# Mutating a helical minibinder against an actinomycete ABM domain protein

The target, an ABM domain-containing protein from Actinomycetes: MSYVLRAEWTIGEGHTDTVLKALAELGPLSRREPGNKIYQPYQAPDRPDVIHIFEVYEDESAFQAHIDSDHYQRLVIGTVAPLLVDRQRAVFHTLDL

The starting 80-residue minibinder: QPPVSDEEWAEFVAVFARIVRERYPEFRALTDEQLALQPENFFRKELGPDFREVIGGRREEYVAREREKFLAFMRRIYSQ

Folding the sequences together gives this model.
């Protein structure tokens, strides 16, 4: 069983490029975490100001390590969060089928 | 009503920064720069692009009125 996150970031006017630059650094650092299985940002072509992130971790503890990491604190909390007008998150578990 | 000036807006932002840091100890580490856009983002969404004009001279009224919604917005943005 793996721990799945779907995150949605709604970016304030004029800040999309800054958020994408932060994600370009955050993505590789997140994928190098021992407990990360997937970290994939994506967007609809007609909604570039809304970023979705599909994330998979070994367990909830691995996700907690992600949010406690220096790169999360610096890039998500320090850079991205001040530029968002909305943020949504949903948690799922994989089915072992 | 006259729009909130830049100087008045800075004071208004500082009030919300204090409110957030007092209510949520985990946000005490956020800098003033990290918090500075959040009242603007919130009020633009709630009141539209002319939010400074809508608020005008009623800043204390809007602090009292919007306090809990703003705190919920901050938790949503900065929650883990």
């Amino acid at each position: 069983m793996s721990y799945v996150l779907r995150a949605e970031w709604t970016i304030g006017e004029g800040h999309t490029d800054t958020v994408l630059k932060a994600l370009a650094e955050l993505g590789p650092l997140s994928r190098r975490e021992p407990g990360n299985k997937i970290y994939q940002p994506y967007q609809a072509p007609d909604r570039p100001d809304v970023i979705h992130i599909f994330e998979v971790y070994e367990d909830e503890s691995a996700f907690q390590a992600h949010i406690d990491s220096d790169h999360y604190q610096r890039l998500v909390i320090g850079t991205v969060a001040p530029l968002l007008v909305d943020r949504q998150r949903a948690v799922f578990h994989t089915l072992d089928l | 009503q006259p729009p909130v000036s830049d100087e008045e807006w800075a004071e208004f932002v500082a009030v919300f920064a204090r409110i957030v840091r007092e209510r949520y100890p985990e946000f005490r580490a956020l800098t003033d720069e990290q918090l500075a856009l959040q009242p603007e983002n919130f009020f633009r969404k709630e009141l539209g692009p002319d939010f400074r004009e809508v608020i005008g001279g009623r800043r204390e009224e809007y602090v009292a009125r919007e306090r809990e919604k703003f705190l919920a917005f901050m938790r949503r943005i900065y929650s883990q």

The site centers on a target helix ending in Ala81, Pro82 and Leu83, which leads through Leu84 into a strand spanning Val85 to Arg89. From here on, target residues are labeled as such, and all others belong to the binder. Both chains have an Ile77.

Initially, Gln38 and Asn41 on binder helix 2 hydrogen-bond to the backbone around target Pro82. On helix 4, Phe73, Ile77 and Tyr78 provide packing, while Arg76 forms a salt bridge with target Asp86.

All structures and effects here come from a structure prediction model, so real binding may differ. Each design is built on the baseline, meaning the best design so far.

## Helices 2 and 4 at the target's helix-strand junction

The first design, Leu37Val/Arg76Phe, is computed to be strongly unfavorable. Leu37 only grazes the target beforehand, but Arg76 pairs with target Asp86, which uncharged phenylalanine cannot do. That is a plausible cause, though the model finds no reliable pose to inspect.

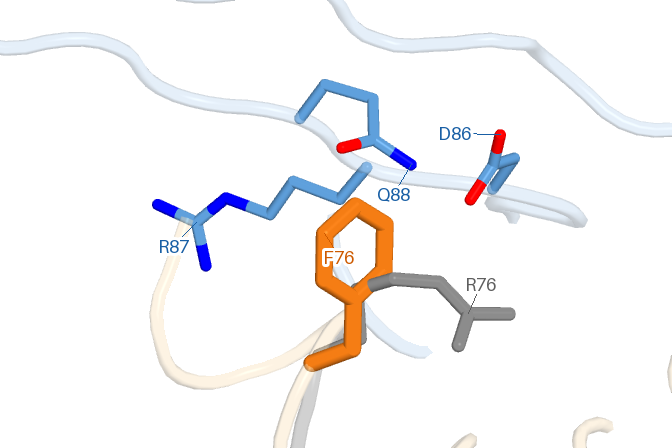
Arg76Phe overlaid on the baseline pose, with the old side chain gray, the new one orange, and target Asp86, Arg87 and Gln88 blue. Each close-up shows one of several predicted models, with close polar atoms joined by dashes; the text counts only contacts that most of the models share.

With Gln38Ser/Ser79Gly, predicted binding is improved. Ser38 gives up the hydrogen bonds to the backbone of target Ala81 and Pro82, and Gly79 loses a backbone bond to target Arg89. Meanwhile, Gln34 gains one to the backbone of target Ile77, so perhaps smaller residues let the binder settle differently. This becomes the baseline.

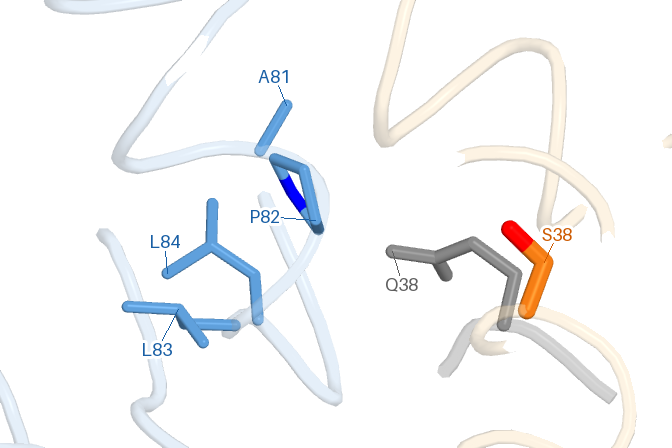
Gln38Ser beside target Ala81, Pro82, Leu83 and Leu84.

Gln34Asn/Leu37Glu/Lys45Phe/Ile77Met is expected to reduce affinity sharply. In the baseline, Lys45 lies against target Val85 and pairs with target Asp86, while Ile77 nestles among target Ala81, Leu84, Asp86 and Arg87. The mutations alter both, shorten Gln34 and put a charge near target Pro82. No dependable pose emerges, and the effects cannot be separated.

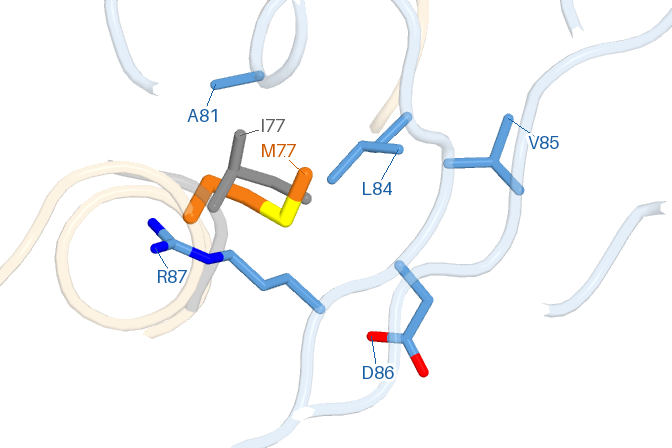
Binder Ile77Met near target Ala81 and Leu84 through Arg87.

For Gln34Leu/Lys45Arg/Tyr78Asp, the predicted effect is strongly negative, and the binder's placement is uncertain. Arginine preserves the charge at 45, but leucine has no side-chain hydrogen-bond donor, and aspartate is probably a poor substitute for the ring covering target Ile77 and Ala81.

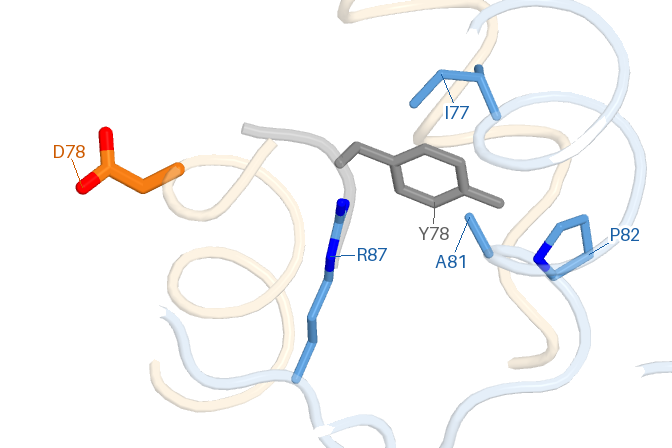
Tyr78Asp overlaid on the baseline pose near target Ile77, Ala81, Pro82 and Arg87.

Asn41Pro/Arg65Glu/Phe73His is expected to enhance affinity. Asn41's hydrogen bonds to the backbone of target Pro82 and Leu84 give way to nonpolar contact between Pro41 and target Leu83. His73 rests on target Val85 as phenylalanine did, and position 65 makes no lasting contact.

Gln80 lets go of the target, but helix 2 engages more widely: Leu37 meets target Pro82, Glu40 hydrogen-bonds to target His15, and Arg44 leans on target Glu13. Proline often bends a helix and might cause this shift, although it is not tested alone. All three mutations carry forward.

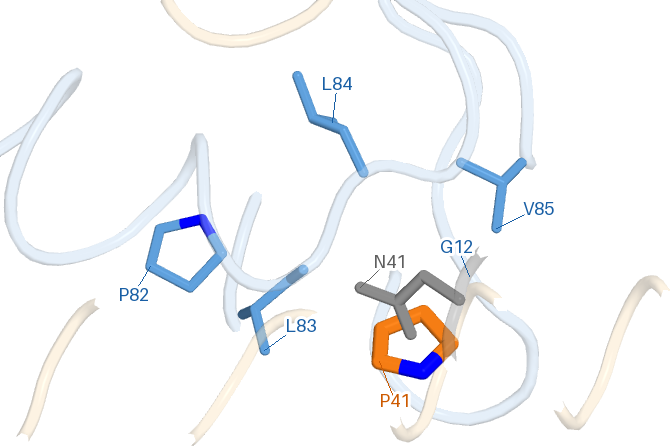
Asn41Pro with target Gly12 and Pro82 through Val85.

## The helix 2 face beside target His15 and Pro82

Leu37Ala/Glu40Arg/Arg44Gln/Lys45Glu leaves predicted binding greatly reduced, with no trustworthy pose. The original side chains meet target Pro82, His15, Glu13 and Val85, respectively. Trimming the leucine and changing three charges probably spoils this face, and Glu45 could also repel target Asp86.

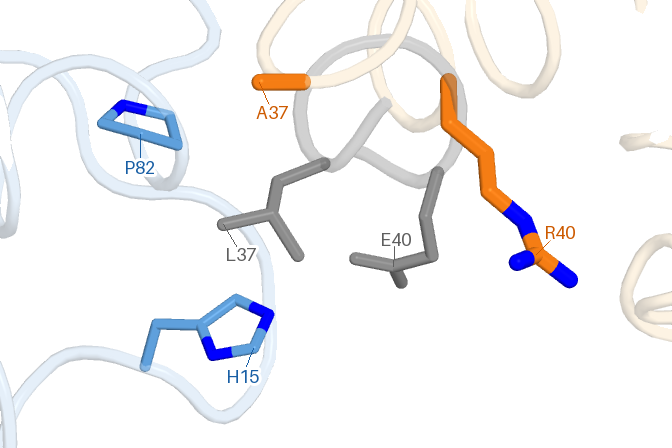
Leu37Ala and Glu40Arg with target His15 and Pro82.

Ser38Phe/Glu40Lys/Arg76Glu/Ile77Met is computed to be highly unfavorable. The model cannot place it reliably, so only the old contacts offer clues. The partners of target His15 and Asp86 both reverse charge, a bulky ring arrives near target Pro82, and a flexible chain replaces the branched isoleucine.

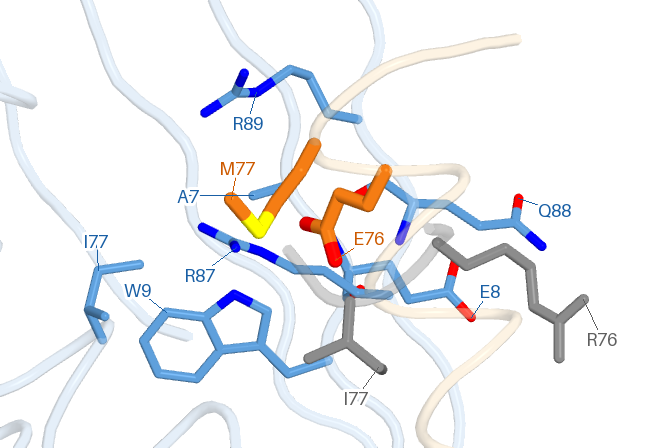
Binder Ile77Met and Arg76Glu overlaid on the baseline pose, with target residues including Trp9, Ile77, Arg87 and Arg89.

## The scaffold and the contact near target Pro82

The predicted effect of Val4Leu/Val13Thr is positive. Position 4 is in the N-terminal loop and position 13 in helix 1. Neither has a steady target contact before or after, so the contacts do not explain the gain. Both mutations join the baseline.

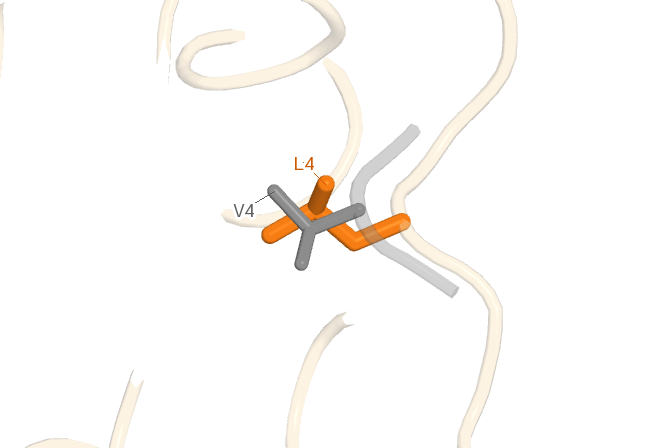
Val4Leu, with no target residue near enough to draw.

Leu37Gln/Lys45Asn is expected to reduce affinity substantially. Leu37 and Lys45 lie against target Pro82 and Val85, and neither amide replacement maintains its contact. These nonpolar surfaces likely prefer hydrocarbon, which even lysine supplies through its long stem.

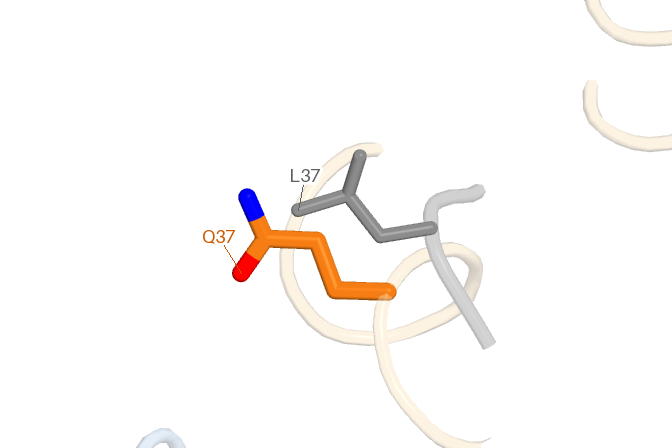
Leu37Gln, with the old binder overlaid on the new pose and no target residue in drawing range.

With Leu37Ala/Glu53Arg, predicted binding is again much reduced. Position 53 on helix 3 stays off the interface, while Ala37 no longer reaches target Pro82. Glu40, Pro41 and Arg44 also lose their contacts, although Gln80 regains its own. This suggests that Leu37 helps seat helix 2, though an indirect effect of Arg53 remains possible.

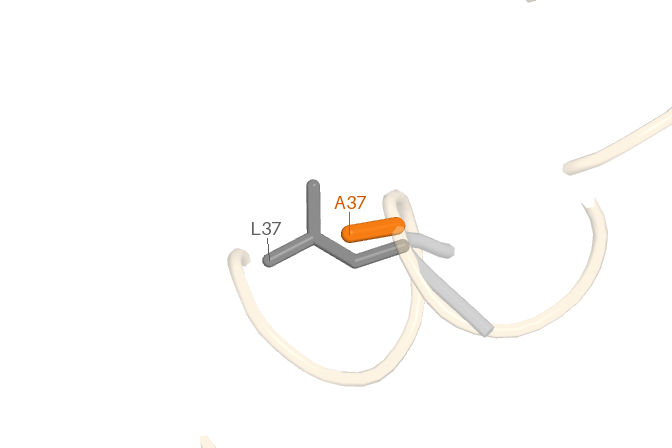
Leu37Ala, with the old binder overlaid on the new pose and no target residue close enough to show.

Pro39Val/Phe51Tyr/Glu66Tyr/Arg67Lys is computed to be favorable. These positions, spread over helices 2, 3 and 4, have no persistent target contact in either version. Removing a helical proline might help the fold, but the interface itself offers no explanation. This is the new baseline.

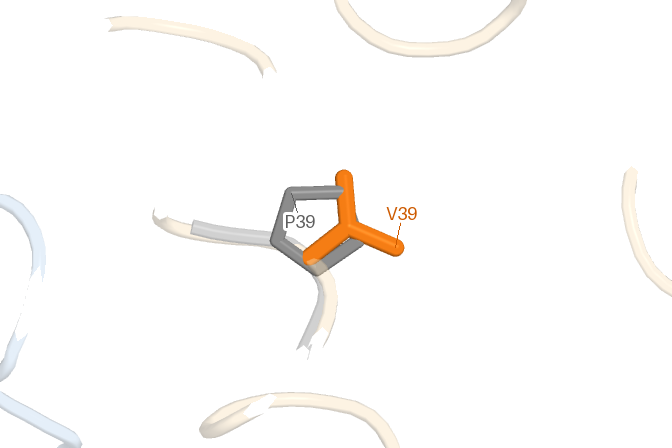
Pro39Val, with no target residue within drawing distance.

## Side chains facing target Pro82 through Asp86

Leu37Asp/Arg76Ser has a strongly negative predicted effect. Asp37 only brushes target Pro82, and Ser76 trades the salt bridge for glancing contact with target Asp86 and Arg87. Binder Ile77 gains packing against target Arg87, apparently too little to compensate.

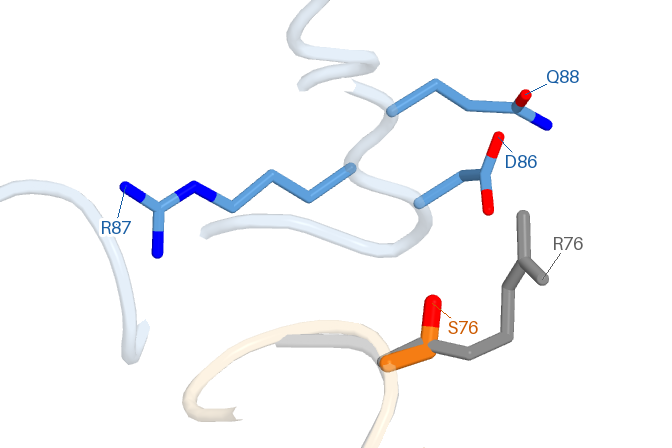
Arg76Ser beside target Asp86, Arg87 and Gln88.

A large reduction in affinity is expected from Leu30Lys/Pro41Phe/Ile77Val. Loop position 30 still skims target Ile77. Phe41 spreads beyond target Leu83 onto target Gly12, His15 and Val85, but Glu40 and Arg44 lose their partners, and Gln34's hydrogen bond moves to target Gly78. The smaller Val77 also loses target Ala81. The ring may be gaining contacts at its neighbors' expense.

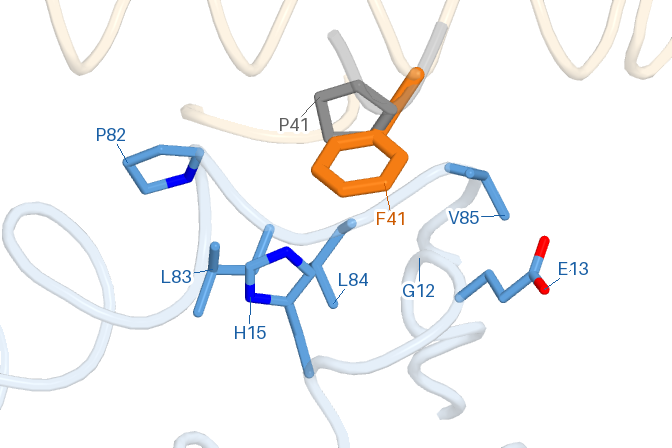
Pro41Phe among target Gly12, Glu13, His15 and Pro82 through Val85.

Leu37Ala/Ser38Ala is computed to be very unfavorable. Ala37 keeps only marginal contact with target Pro82, and position 38 remains peripheral. Leu30 now rests on target Ile77, but Gln34 loses its hydrogen bond there. As in the other Ala37 designs, the missing leucine bulk is a likely contributor.

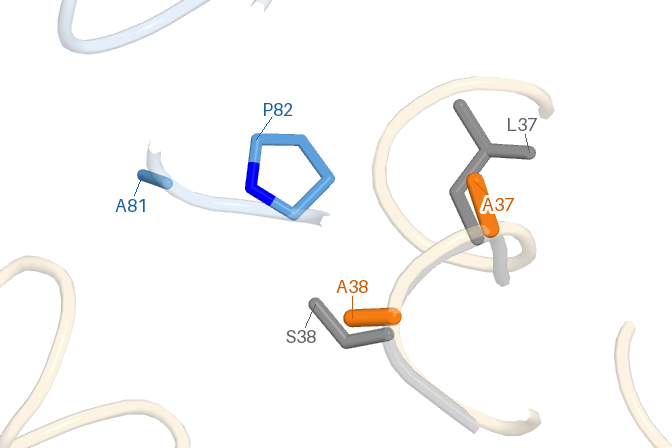
Ser38Ala and Leu37Ala beside target Ala81 and Pro82.

## The patch around target Ile77 and Ala81

Predicted binding is reduced for Gln34Tyr/Tyr78Arg. Tyr34 keeps the hydrogen bond and adds packing on target Ile77, Gly78 and Pro82, while Ser38 bonds to the backbone of target Pro82. Arg78 makes a backbone bond to target Arg87 but gives up the ring's coverage of target Ile77 and Ala81, and binder Ile77 slips off target Asp86. The lost packing seems to outweigh the additions.

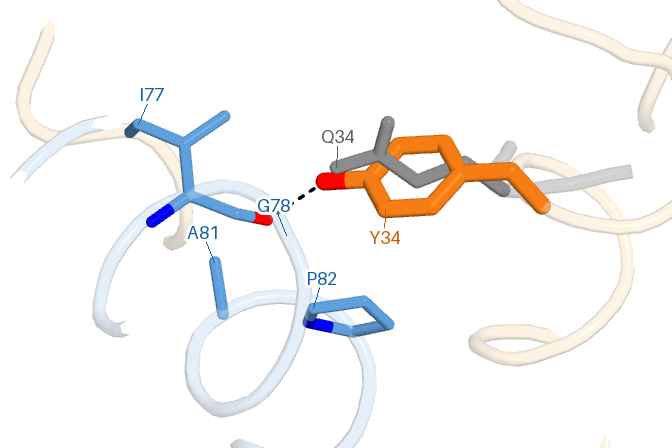
Gln34Tyr with target Ile77, Gly78, Ala81 and Pro82.

For Ile77Val/Tyr78Asp, the predicted effect is severely negative, and no convincing pose is found. Both original residues contact target Ala81. Shrinking one and making the other a carboxylate, which is costly to bury, plausibly undermines this hydrophobic patch.

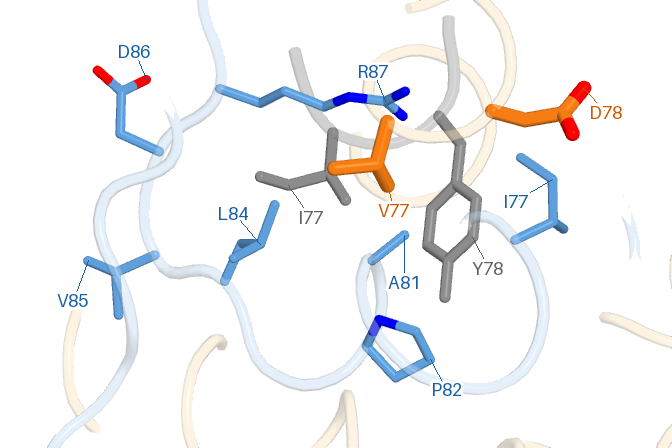
Binder Ile77Val and Tyr78Asp with target residues including Ile77, Ala81, Leu84 and Asp86.

## The target strand and adjoining helix

Leu30Ala/Lys45Asn/His73Asn is computed to be unfavorable. Ala30 still skims target Ile77, and this time Asn45 retains contact with target Val85. Asn73 exchanges ring packing on that valine for a hydrogen bond to its backbone. Gln34 swaps its hydrogen bond for contact with target Pro82, and Gln80 re-engages. Losing the ring or the Gln34 bond could account for the decline.

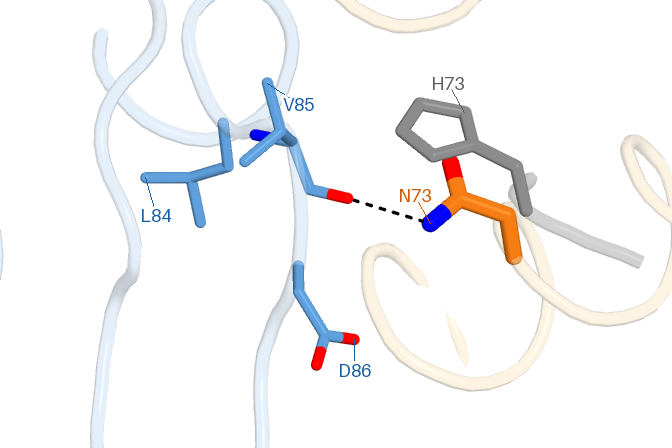
His73Asn next to target Leu84, Val85 and Asp86.

Gln34Tyr/Glu40Ser/Lys45Tyr is expected to reduce affinity greatly, and its pose is unresolved. Serine may be too short to reach target His15, and Tyr45 may fit poorly against target Val85. Tyr34 keeps its hydrogen bond in the earlier design, which puts some suspicion on the other two mutations.

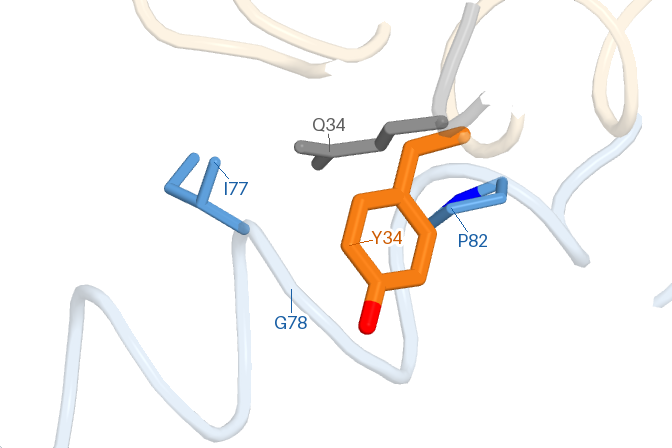
Gln34Tyr near target Ile77, Gly78 and Pro82.

With Ser38Leu/Arg76Tyr, predicted binding is sharply reduced, and the model settles on no clear arrangement. Tyrosine cannot replace the salt bridge to target Asp86, and leucine may crowd target Ala81 and Pro82, which serine only grazes.

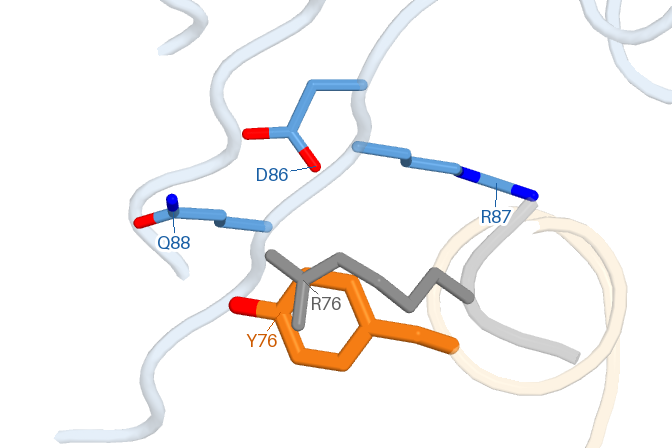
Arg76Tyr overlaid on the baseline pose beside target Asp86, Arg87 and Gln88.

## What the target wants across the interface

The best design combines Gln38Ser/Ser79Gly, Asn41Pro/Arg65Glu/Phe73His, Val4Leu/Val13Thr and Pro39Val/Phe51Tyr/Glu66Tyr/Arg67Lys. Its predicted binding is greatly improved over the start, and its interface is modeled with confidence.

Its sequence: QPPLSDEEWAEFTAVFARIVRERYPEFRALTDEQLALSVEPFFRKELGPDYREVIGGRREEYVAEYKEKFLAHMRRIYGQ

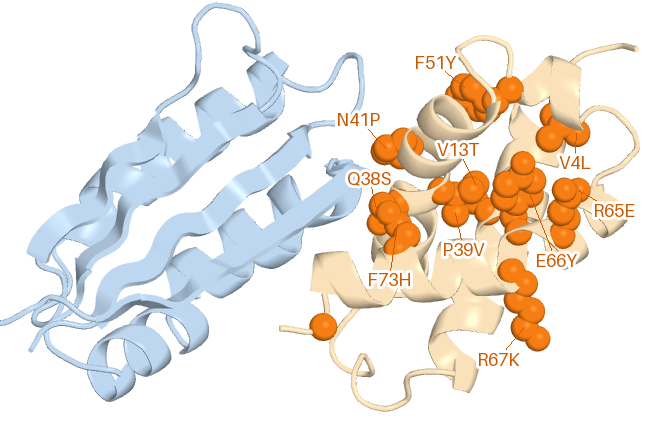
The whole final complex, with the target pale blue, the binder pale orange and side chains that differ from the start as orange spheres.

On helix 2, the predictions favor nonpolar packing flanked by long polar side chains. Leu37 and Pro41 cover target Pro82 and Leu83. Around them, Gln34 hydrogen-bonds to the backbone of target Ile77, Glu40 bonds to target His15, and Arg44 and Lys45 lie against target Glu13 and Val85. Position 38 fares best as a small serine.

On helix 4, they favor a ring at 73 against target Val85 and a positively charged Arg76 opposite target Asp86. They also favor a branched, hydrophobic Ile77 over target Ala81 and Leu84, with its backbone bonded to target Arg87, and an aromatic Tyr78 over target Ile77 and Ala81.

The predictions argue against shrinking Leu37 or making it polar, removing the positive charge at 76, reversing the charge at 40, and putting bulky hydrophobic residues at 38 or 41. Valine or methionine at 77 and charged residues at 78 also fare poorly. Because every design changes several residues, these preferences are inferred from combinations, with recurring support for keeping Leu37, Lys45, Arg76 and binder Ile77.